User: How does a small protein hold on to a site that combines an exposed strand edge, which needs backbone hydrogen bonds, with greasy helix surfaces bordered by charges? The target is an IclR family transcriptional regulator domain-containing protein from Actinomycetes, and the binder is a 90-residue minibinder.

Target: AHATSLGKALLAELSADERREALGSGRLAALTPQTVTDRAALDAQLDRAHERGYAHEREENLAGVSCVAVSVGYRIPATDAISCSMPIDRATTKEVERVAGIIRAHADRLAQTLRSAGVR

Starting binder: GRRTVWLLVTAEGIEAVKDDPDENAPLGGPYALVIRFVIPDDDSEATVRRLLRERAETARAIMAELRATDPDGRPADPPIDFERLLAALQ

Predicted structure:
Amino acid sequence: AHATSLGKALLAELSADERREALGSGRLAALTPQTVTDRAALDAQLDRAHERGYAHEREENLAGVSCVAVSVGYRIPATDAISCSMPIDRATTKEVERVAGIIRAHADRLAQTLRSAGVR
Amino acid sequence: GRRTVWLLVTAEGIEAVKDDPDENAPLGGPYALVIRFVIPDDDSEATVRRLLRERAETARAIMAELRATDPDGRPADPPIDFERLLAALQ
């Protein structure tokens, strides 16, 4: 959860206590040399993801890959998310922001549809 | 309860998978999408079918827009086989 953008997007919508329960008290595994394993650094990333509306990770889960993700906000806390992975050489700041904007807009529309339909 | 479903969306199409596919690299193109969602176990088959369609159509729309506005100009994604996706949920 801590190393993927999708996991970060869901964790970003949790309170500090909920994050602690989801992540446990053990060490965060390093899947690559880039994986964020420091808990304070992770929480700062999650706070920024919450504020800007998307999570982003570069090579934390798989070398050569960067991912962007958003939550689908029809439940509290969110249970649904959408992520997009791309090769690292494509993942410029501009491309990440373009992709994040596209998936955020669609996720918001999906959330509205789900809420209007009364989805549990 | 609920069950968790992931849709993996690549240049090859959309599939439903049981394990979190975020560990996969994009194949056949610059983007792969994952949609994670939960379905209450007591939802009717008609409800599950409808809501799976909403999510799969969202995935197709995202991929189409990513490719249409991609500076490199990639071709459109293949069509969605909704009946195959439904079968994977059963």
């Amino acid at each position: 959860a801590h190393a993927t953008s999708l996991g970060k997007a869901l964790l970003a919508e949790l309170s500090a206590d909920e994050r602690r329960e989801a992540l446990g008290s053990g060490r965060l595994a390093a899947l690559t040399p880039q994986t964020v394993t420091d808990r304070a650094a992770l929480d700062a990333q999650l706070d920024r993801a919450h504020e800007r509306g998307y999570a982003h990770e570069r090579e934390e889960n798989l070398a050569g890959v960067s991912c962007v993700a958003v939550s689908v906000g029809y439940r509290i806390p969110a249970t649904d998310a959408i992520s997009c992975s791309m090769p690292i050489d494509r993942a410029t700041t501009k491309e990440v922001e373009r992709v994040a904007g596209i998936i955020r807009a669609h996720a918001d529309r999906l959330a509205q549809t789900l809420r209007s339909a009364g989805v549990r | 309860g609920r069950r968790t479903v992931w849709l993996l969306v690549t240049a090859e199409g959309i599939e439903a998978v049981k394990d979190d596919p975020d560990e996969n690299a994009p194949l056949g193109g610059p983007y792969a999408l994952v949609i994670r969602f939960v379905i209450p176990d007591d939802d009717s088959e008609a409800t599950v079918r409808r809501l799976l369609r909403e999510r799969a159509e969202t995935a197709r729309a995202i991929m189409a827009e990513l490719r249409a506005t991609d500076p490199d100009g990639r071709p459109a994604d293949p069509p969605i086989d909704f009946e195959r996706l439904l079968a994977a949920l059963q």

Model: The binder pairs its third strand with the target strand running from Ala81 to Ser85, and lays its first helix against target Ile102, His106 and Leu110. The structures and binding effects here are a model's predictions, plausible but unmeasured. The starting binder is our template, and a mutant replaces it only by outdoing it.

User: Is Glu65Ile an upgrade?

Model: No, it is predicted to be a sidegrade. In the binder helix, Glu65 rests on target Ile102 and hydrogen bonds to target His106. Isoleucine keeps only the nonpolar contact, so that bond seems dispensable.

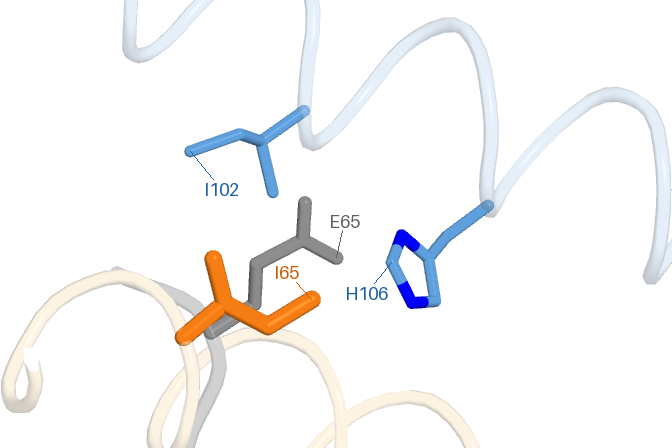
Glu65Ile beside Ile102 and His106, with the old side chain gray, the new one orange and target residues blue. These views use one predicted model apiece and draw its polar contacts as dashes; only those that persist from model to model count as bonds in the text.

User: Does Asp70Thr weaken or strengthen the grip?

Model: Neither, the modelled grip is essentially unchanged. This loop aspartate forms a salt bridge with target Arg90, which neutral threonine only grazes. Water may compete well enough to leave the bridge worth little.

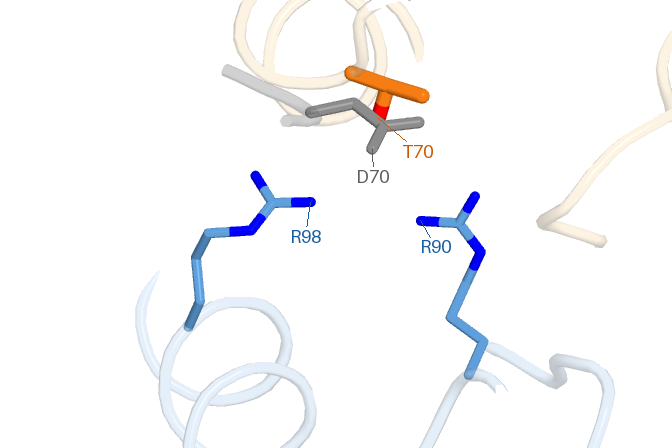
Asp70Thr with target Arg90 and Arg98.

User: Does Pro30Leu push affinity up or down?

Model: Neither direction, by prediction. Proline and leucine both lean on target Arg90 from a binder loop, so one nonpolar contact replaces another.

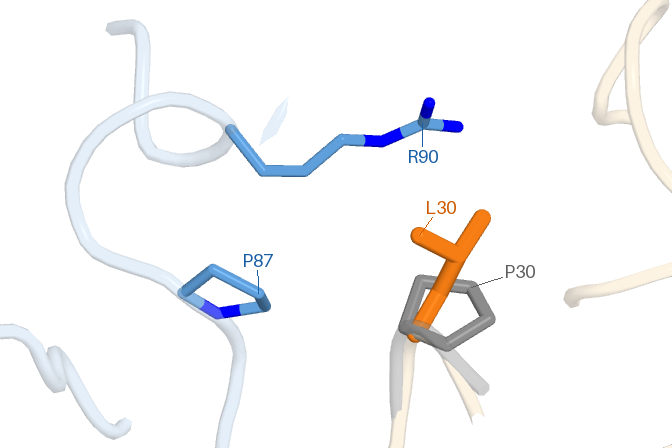
Pro30Leu with target Pro87 and Arg90.

User: Should Arg2Gln, Asp22Ile and Asp42Gln together keep, gain or lose binding?

Model: They are expected to keep it. Gln2, in the first strand, removes a like charge near target Arg75. In the loops, Gln42 drops a salt bridge to target Arg120, and Ile22 loses a hydrogen bond to target Ser83 while still touching Thr4 and Asn61. These effects may cancel, or all be minor.

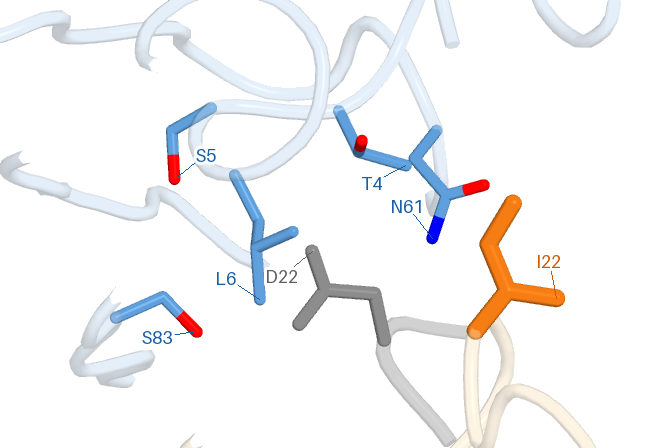
Asp22Ile with target Thr4, Asn61 and Ser83.

User: Do Asp43Glu, Glu65Arg and Leu66Glu leave binding intact?

Model: No, they are predicted to impair it severely, so the template stays. Loop residue Glu43 retains the bridge to target Arg120, while Arg65 keeps target Ile102 but loses the His106 bond. Leu66, in the helix, lies against target Val99 and Ile102. Glutamate gives up both, gaining a bridge to target Arg98 but approaching the negative Glu95. A charge at this greasy spot is a plausible culprit, though it is not tested alone.

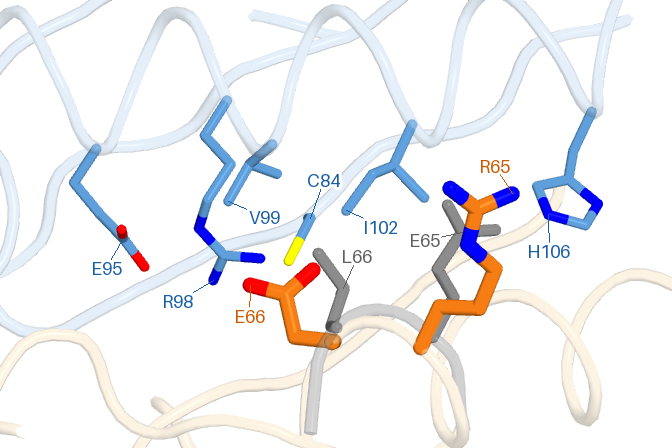
Leu66Glu and Glu65Arg with target Glu95, Arg98, Val99, Ile102 and His106.

User: Is Ala32Met an upgrade?

Model: No, the model makes it more of a sidegrade. This strand residue pairs with target Ser85 through its backbone. Methionine preserves the pairing and adds a backbone hydrogen bond to that serine, but its side chain finds no steady partner.

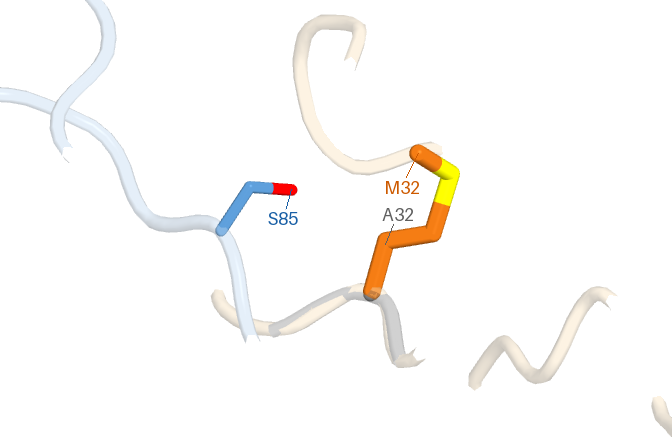
Ala32Met with target Ser85.

User: Is the grip weaker or stronger with Leu51Gln?

Model: The computed grip is about the same. Glutamine takes over this helix leucine's contact with target Val119, suggesting that the position has room for a polar tip.

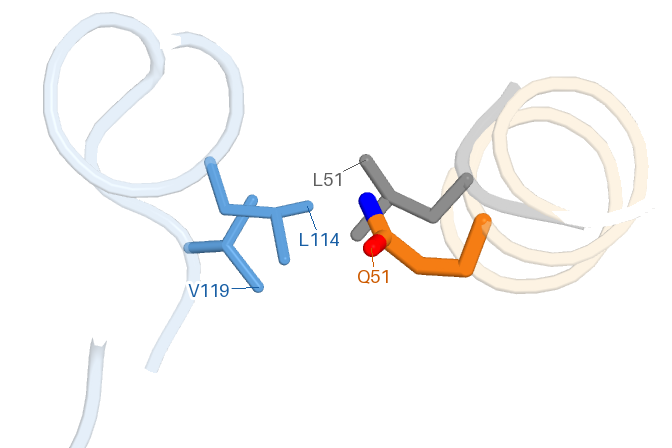
Leu51Gln with target Leu114 and Val119.

User: Which way do Tyr31Phe, Phe37Ile and Leu66Ala move affinity?

Model: Neither way, the prediction suggests. Without its hydroxyl, loop residue 31 loses hydrogen bonds to target Arg90, Glu95 and Arg98, but the ring gains target Met86 and Val99. Ile37, in the strand, mostly withdraws from target Asp80, and Ala66 no longer reaches target Val99 or Ile102. A large side chain at 66 is apparently not essential here, perhaps because Phe31 covers Val99.

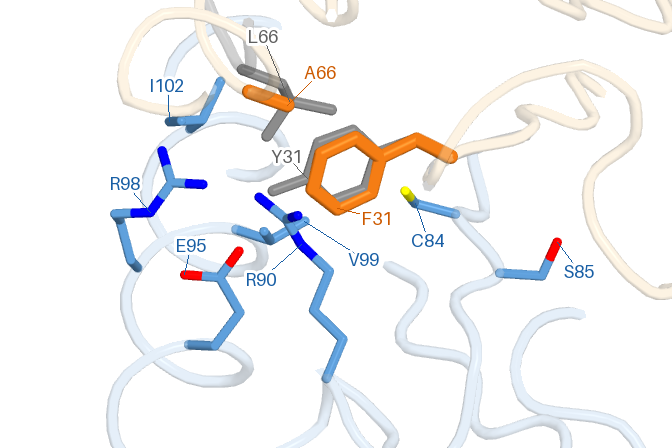
Tyr31Phe and Leu66Ala with target Arg90, Glu95, Arg98, Val99 and Ile102.

User: Would Pro26Glu, Tyr31Ile and Ala61Gly keep, gain or lose binding?

Model: They are predicted to keep it. Glu26 abandons the proline's loop contacts with target Val65, Ser85 and Met86. Ile31 loses the tyrosine's packing and hydrogen bonds, and helix position 61 still only brushes target His106. Tolerating so much loss suggests that these loop contacts are secondary.

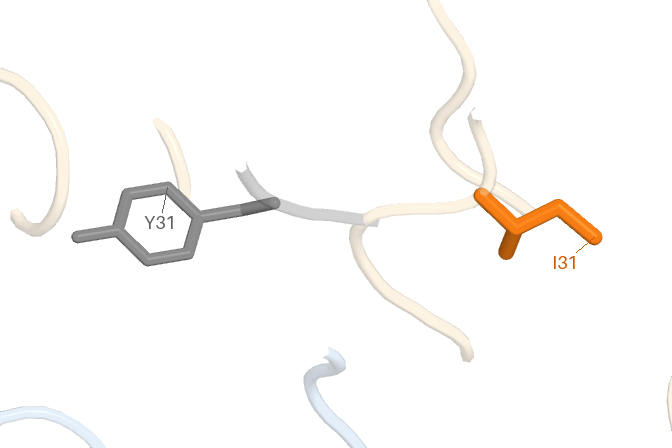
Tyr31Ile, with the old binder overlaid on the new pose and no target residue near enough to draw.

User: Does binding survive Glu23Ile, Phe37Pro and Asp43Pro intact?

Model: No, predicted binding falls sharply, and the mutant is dropped. Loop position 23 scarcely meets the target before or after. Pro43 forfeits the bridge to target Arg120, Pro37 nearly loses target Asp80, and binder Val34 comes off target Leu6. Proline has no backbone NH and restricts the chain, so it may distort the pairing strand at 37, but the three mutations cannot be separated.

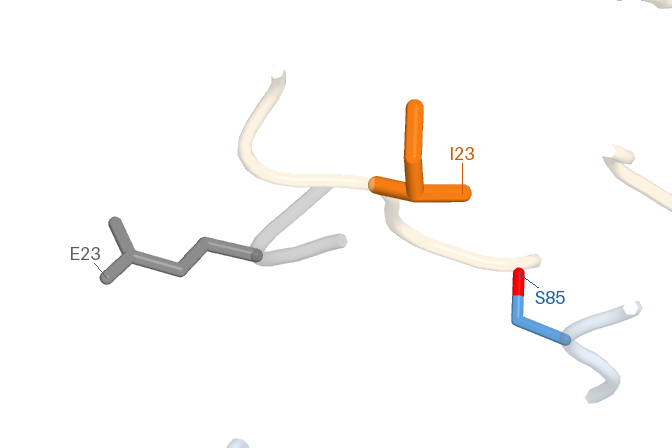
Glu23Ile near target Ser85, with the old binder overlaid on the new pose.

User: Are Asp22Phe, Ile62Leu and Thr69Asp an upgrade?

Model: No, together they are a predicted sidegrade. Phe22 sheds most of the aspartate's contacts. In the helix, Leu62 trades target Ile82 for Ile102 while keeping Ile103 and His106, and Asp69 turns a hydrogen bond with target Arg98 into a salt bridge. Both helix positions keep chemically suitable partners, which may explain the tie.

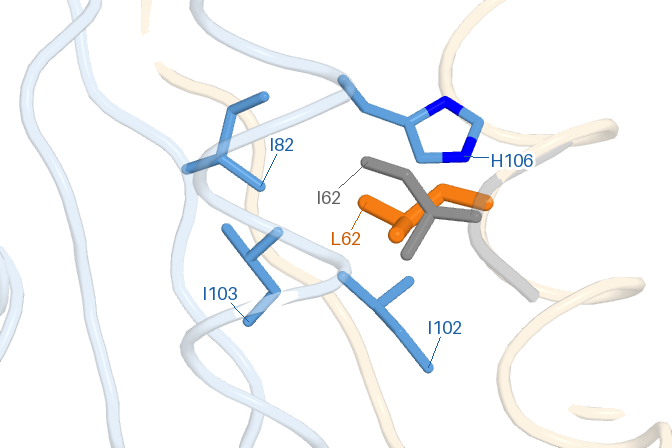
Ile62Leu with target Ile82, Ile102, Ile103 and His106.

User: Do Ile35Arg, Glu54His and Thr69Ser loosen or tighten the grip?

Model: Neither, in the model. Strand residue Arg35 still lies on target Ile82, as its long hydrocarbon stem allows, and adds a bridge to target Asp80 and a bond to the Ala81 backbone. His54, in the helix, settles against target Thr113, and Ser69 keeps the bond to target Arg98. Binder Val38 loses its backbone bond to Asp80, however, possibly offsetting the gains.

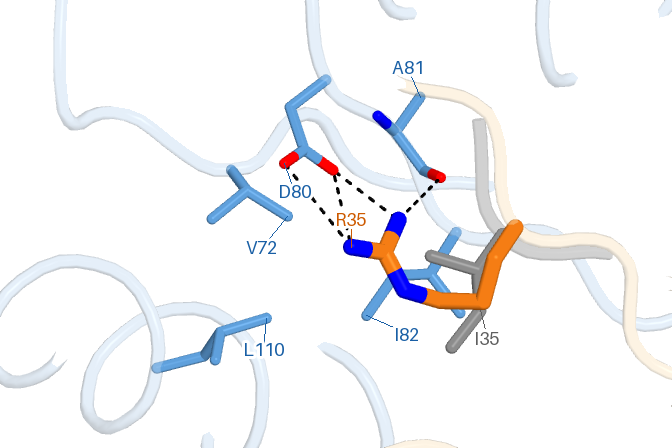
Ile35Arg with target Asp80, Ala81 and Ile82.

User: Does affinity go up or down with Ala61His?

Model: Predicted affinity holds level. Despite its greater size, histidine only skims target His106, just as alanine does.

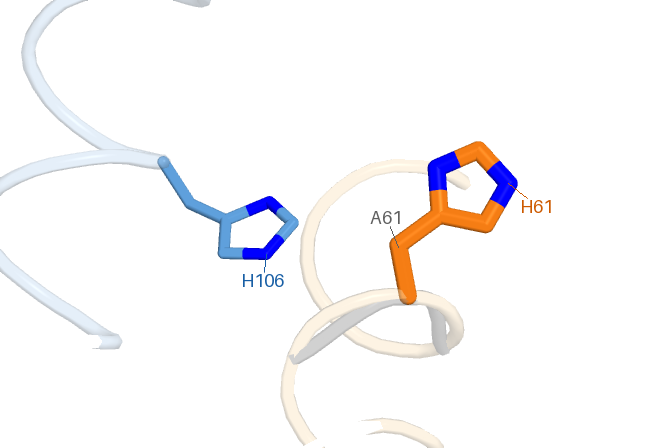
Ala61His with target His106.

User: Is a mutant with Pro26Leu, Pro30Leu and Ala32Pro expected to keep, gain or lose binding?

Model: It is expected to keep it. Neither loop leucine holds a steady target contact, whereas both prolines do in the template. Pro32 retains the backbone bond to target Ser85, presumably through its carbonyl, so proline can be tolerated at this end of the strand.

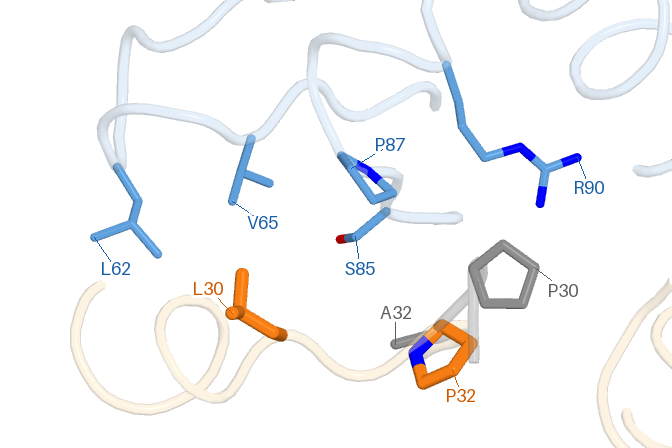
Ala32Pro and Pro30Leu with target Ser85, Pro87 and Arg90.

User: Does Ala61Tyr leave binding intact?

Model: Yes, predicted binding is essentially untouched. Tyrosine makes the same glancing contact with target His106 as glycine, alanine and histidine, so this side chain probably points away from the interface.

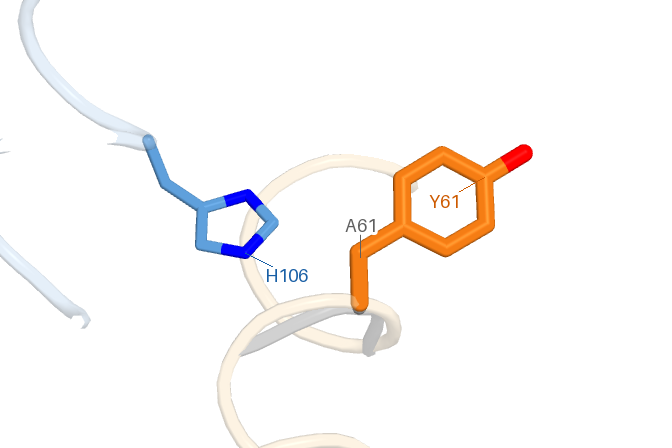
Ala61Tyr with target His106.

User: Is Arg55His an upgrade?

Model: Yes, a predicted upgrade, and it becomes the template. From the binder helix, arginine bridges to target Asp80, hydrogen bonds to Tyr74 and lies across Leu110 and Leu114. Histidine keeps just a hydrogen bond to Asp80 and contact with Leu110, while binder Leu51 now meets Leu114. A compact polar ring may suit this partly greasy spot better than a long charged chain, although the contacts alone do not establish why.

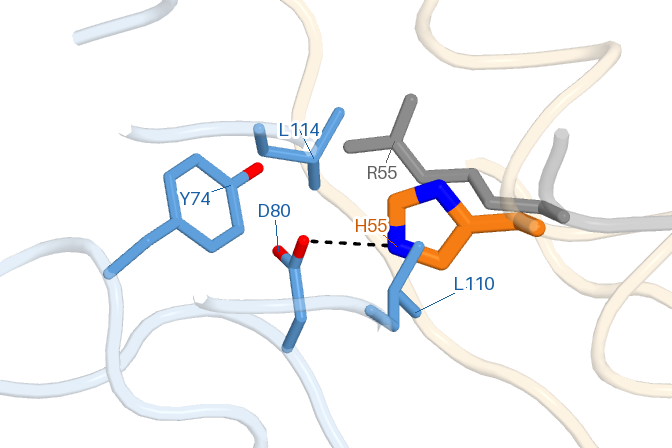
Arg55His with target Tyr74, Asp80, Leu110 and Leu114.

User: Do Phe37Leu, Glu54Asp and Glu65His weaken or strengthen the grip?

Model: They strengthen the modelled grip, and all three join His55 in the template. Leu37 touches target Asp80 more lightly than phenylalanine, and the shorter Asp54 keeps target Leu114 but releases Thr113. His65 preserves both the contact with target Ile102 and the bond to His106. Elsewhere, binder Val34 adds a backbone bond to target Ser83, Pro40 meets target Arg75, and Arg50 reaches target Leu114. The binder may be seating more snugly, but no single mutation can take the credit.

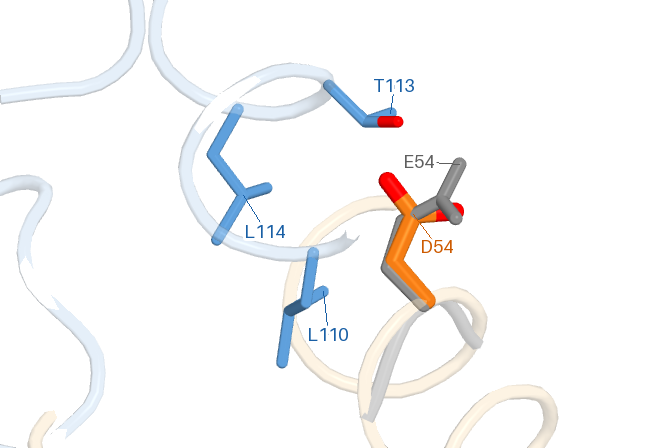
Glu54Asp with target Leu110, Thr113 and Leu114.

User: On this template, does Ala32Met push affinity up or down?

Model: Neither direction, the model indicates, so alanine stays. Both residues make the same backbone bond to target Ser85, again suggesting that the side chain matters little.

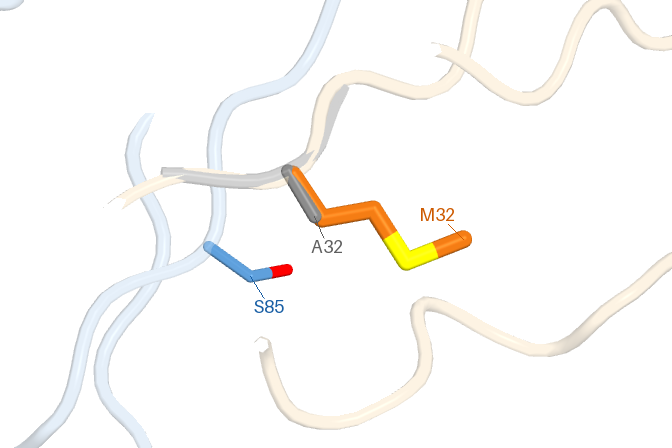
Ala32Met on the updated template, with target Ser85.

User: Which design comes out best, and what does this target want?

Model: The best carries Phe37Leu, Glu54Asp, Arg55His and Glu65His. It is predicted to bind better than the starting binder, with a confidently modelled interface.

Final binder: GRRTVWLLVTAEGIEAVKDDPDENAPLGGPYALVIRLVIPDDDSEATVRRLLRDHAETARAIMAHLRATDPDGRPADPPIDFERLLAALQ

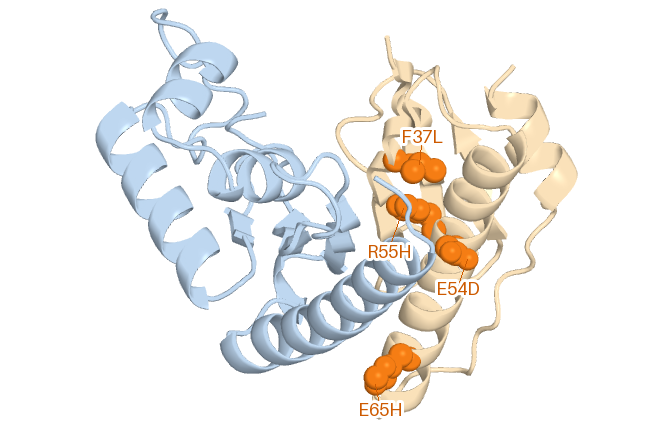
The final complex, with the target pale blue, the binder pale orange and the side chains that differ from the start as orange spheres.

The predictions favor a strand whose backbone, at binder positions 32, 34, 36 and 38, bonds to target Ser85, Ser83, Ala81 and Asp80. Side chains at 33 to 36 supply hydrocarbon surface against target Cys84, Leu6, Ile82 and Leu10. On the helix, they favor histidine at 55, between target Asp80 and Leu110, an aliphatic residue at 62, and an uncharged one at 66, by target Val99 and Ile102. Leu37, Asp54 and His65 are supported only as a set.

Binder positions 26, 30, 31 and 61 tolerate variety, and added salt bridges bring no clear predicted gain. The combinations to avoid are those placing glutamate at 66 with arginine at 65, or prolines at 37 and 43, bearing in mind that each comes with a third mutation and no single cause is isolated.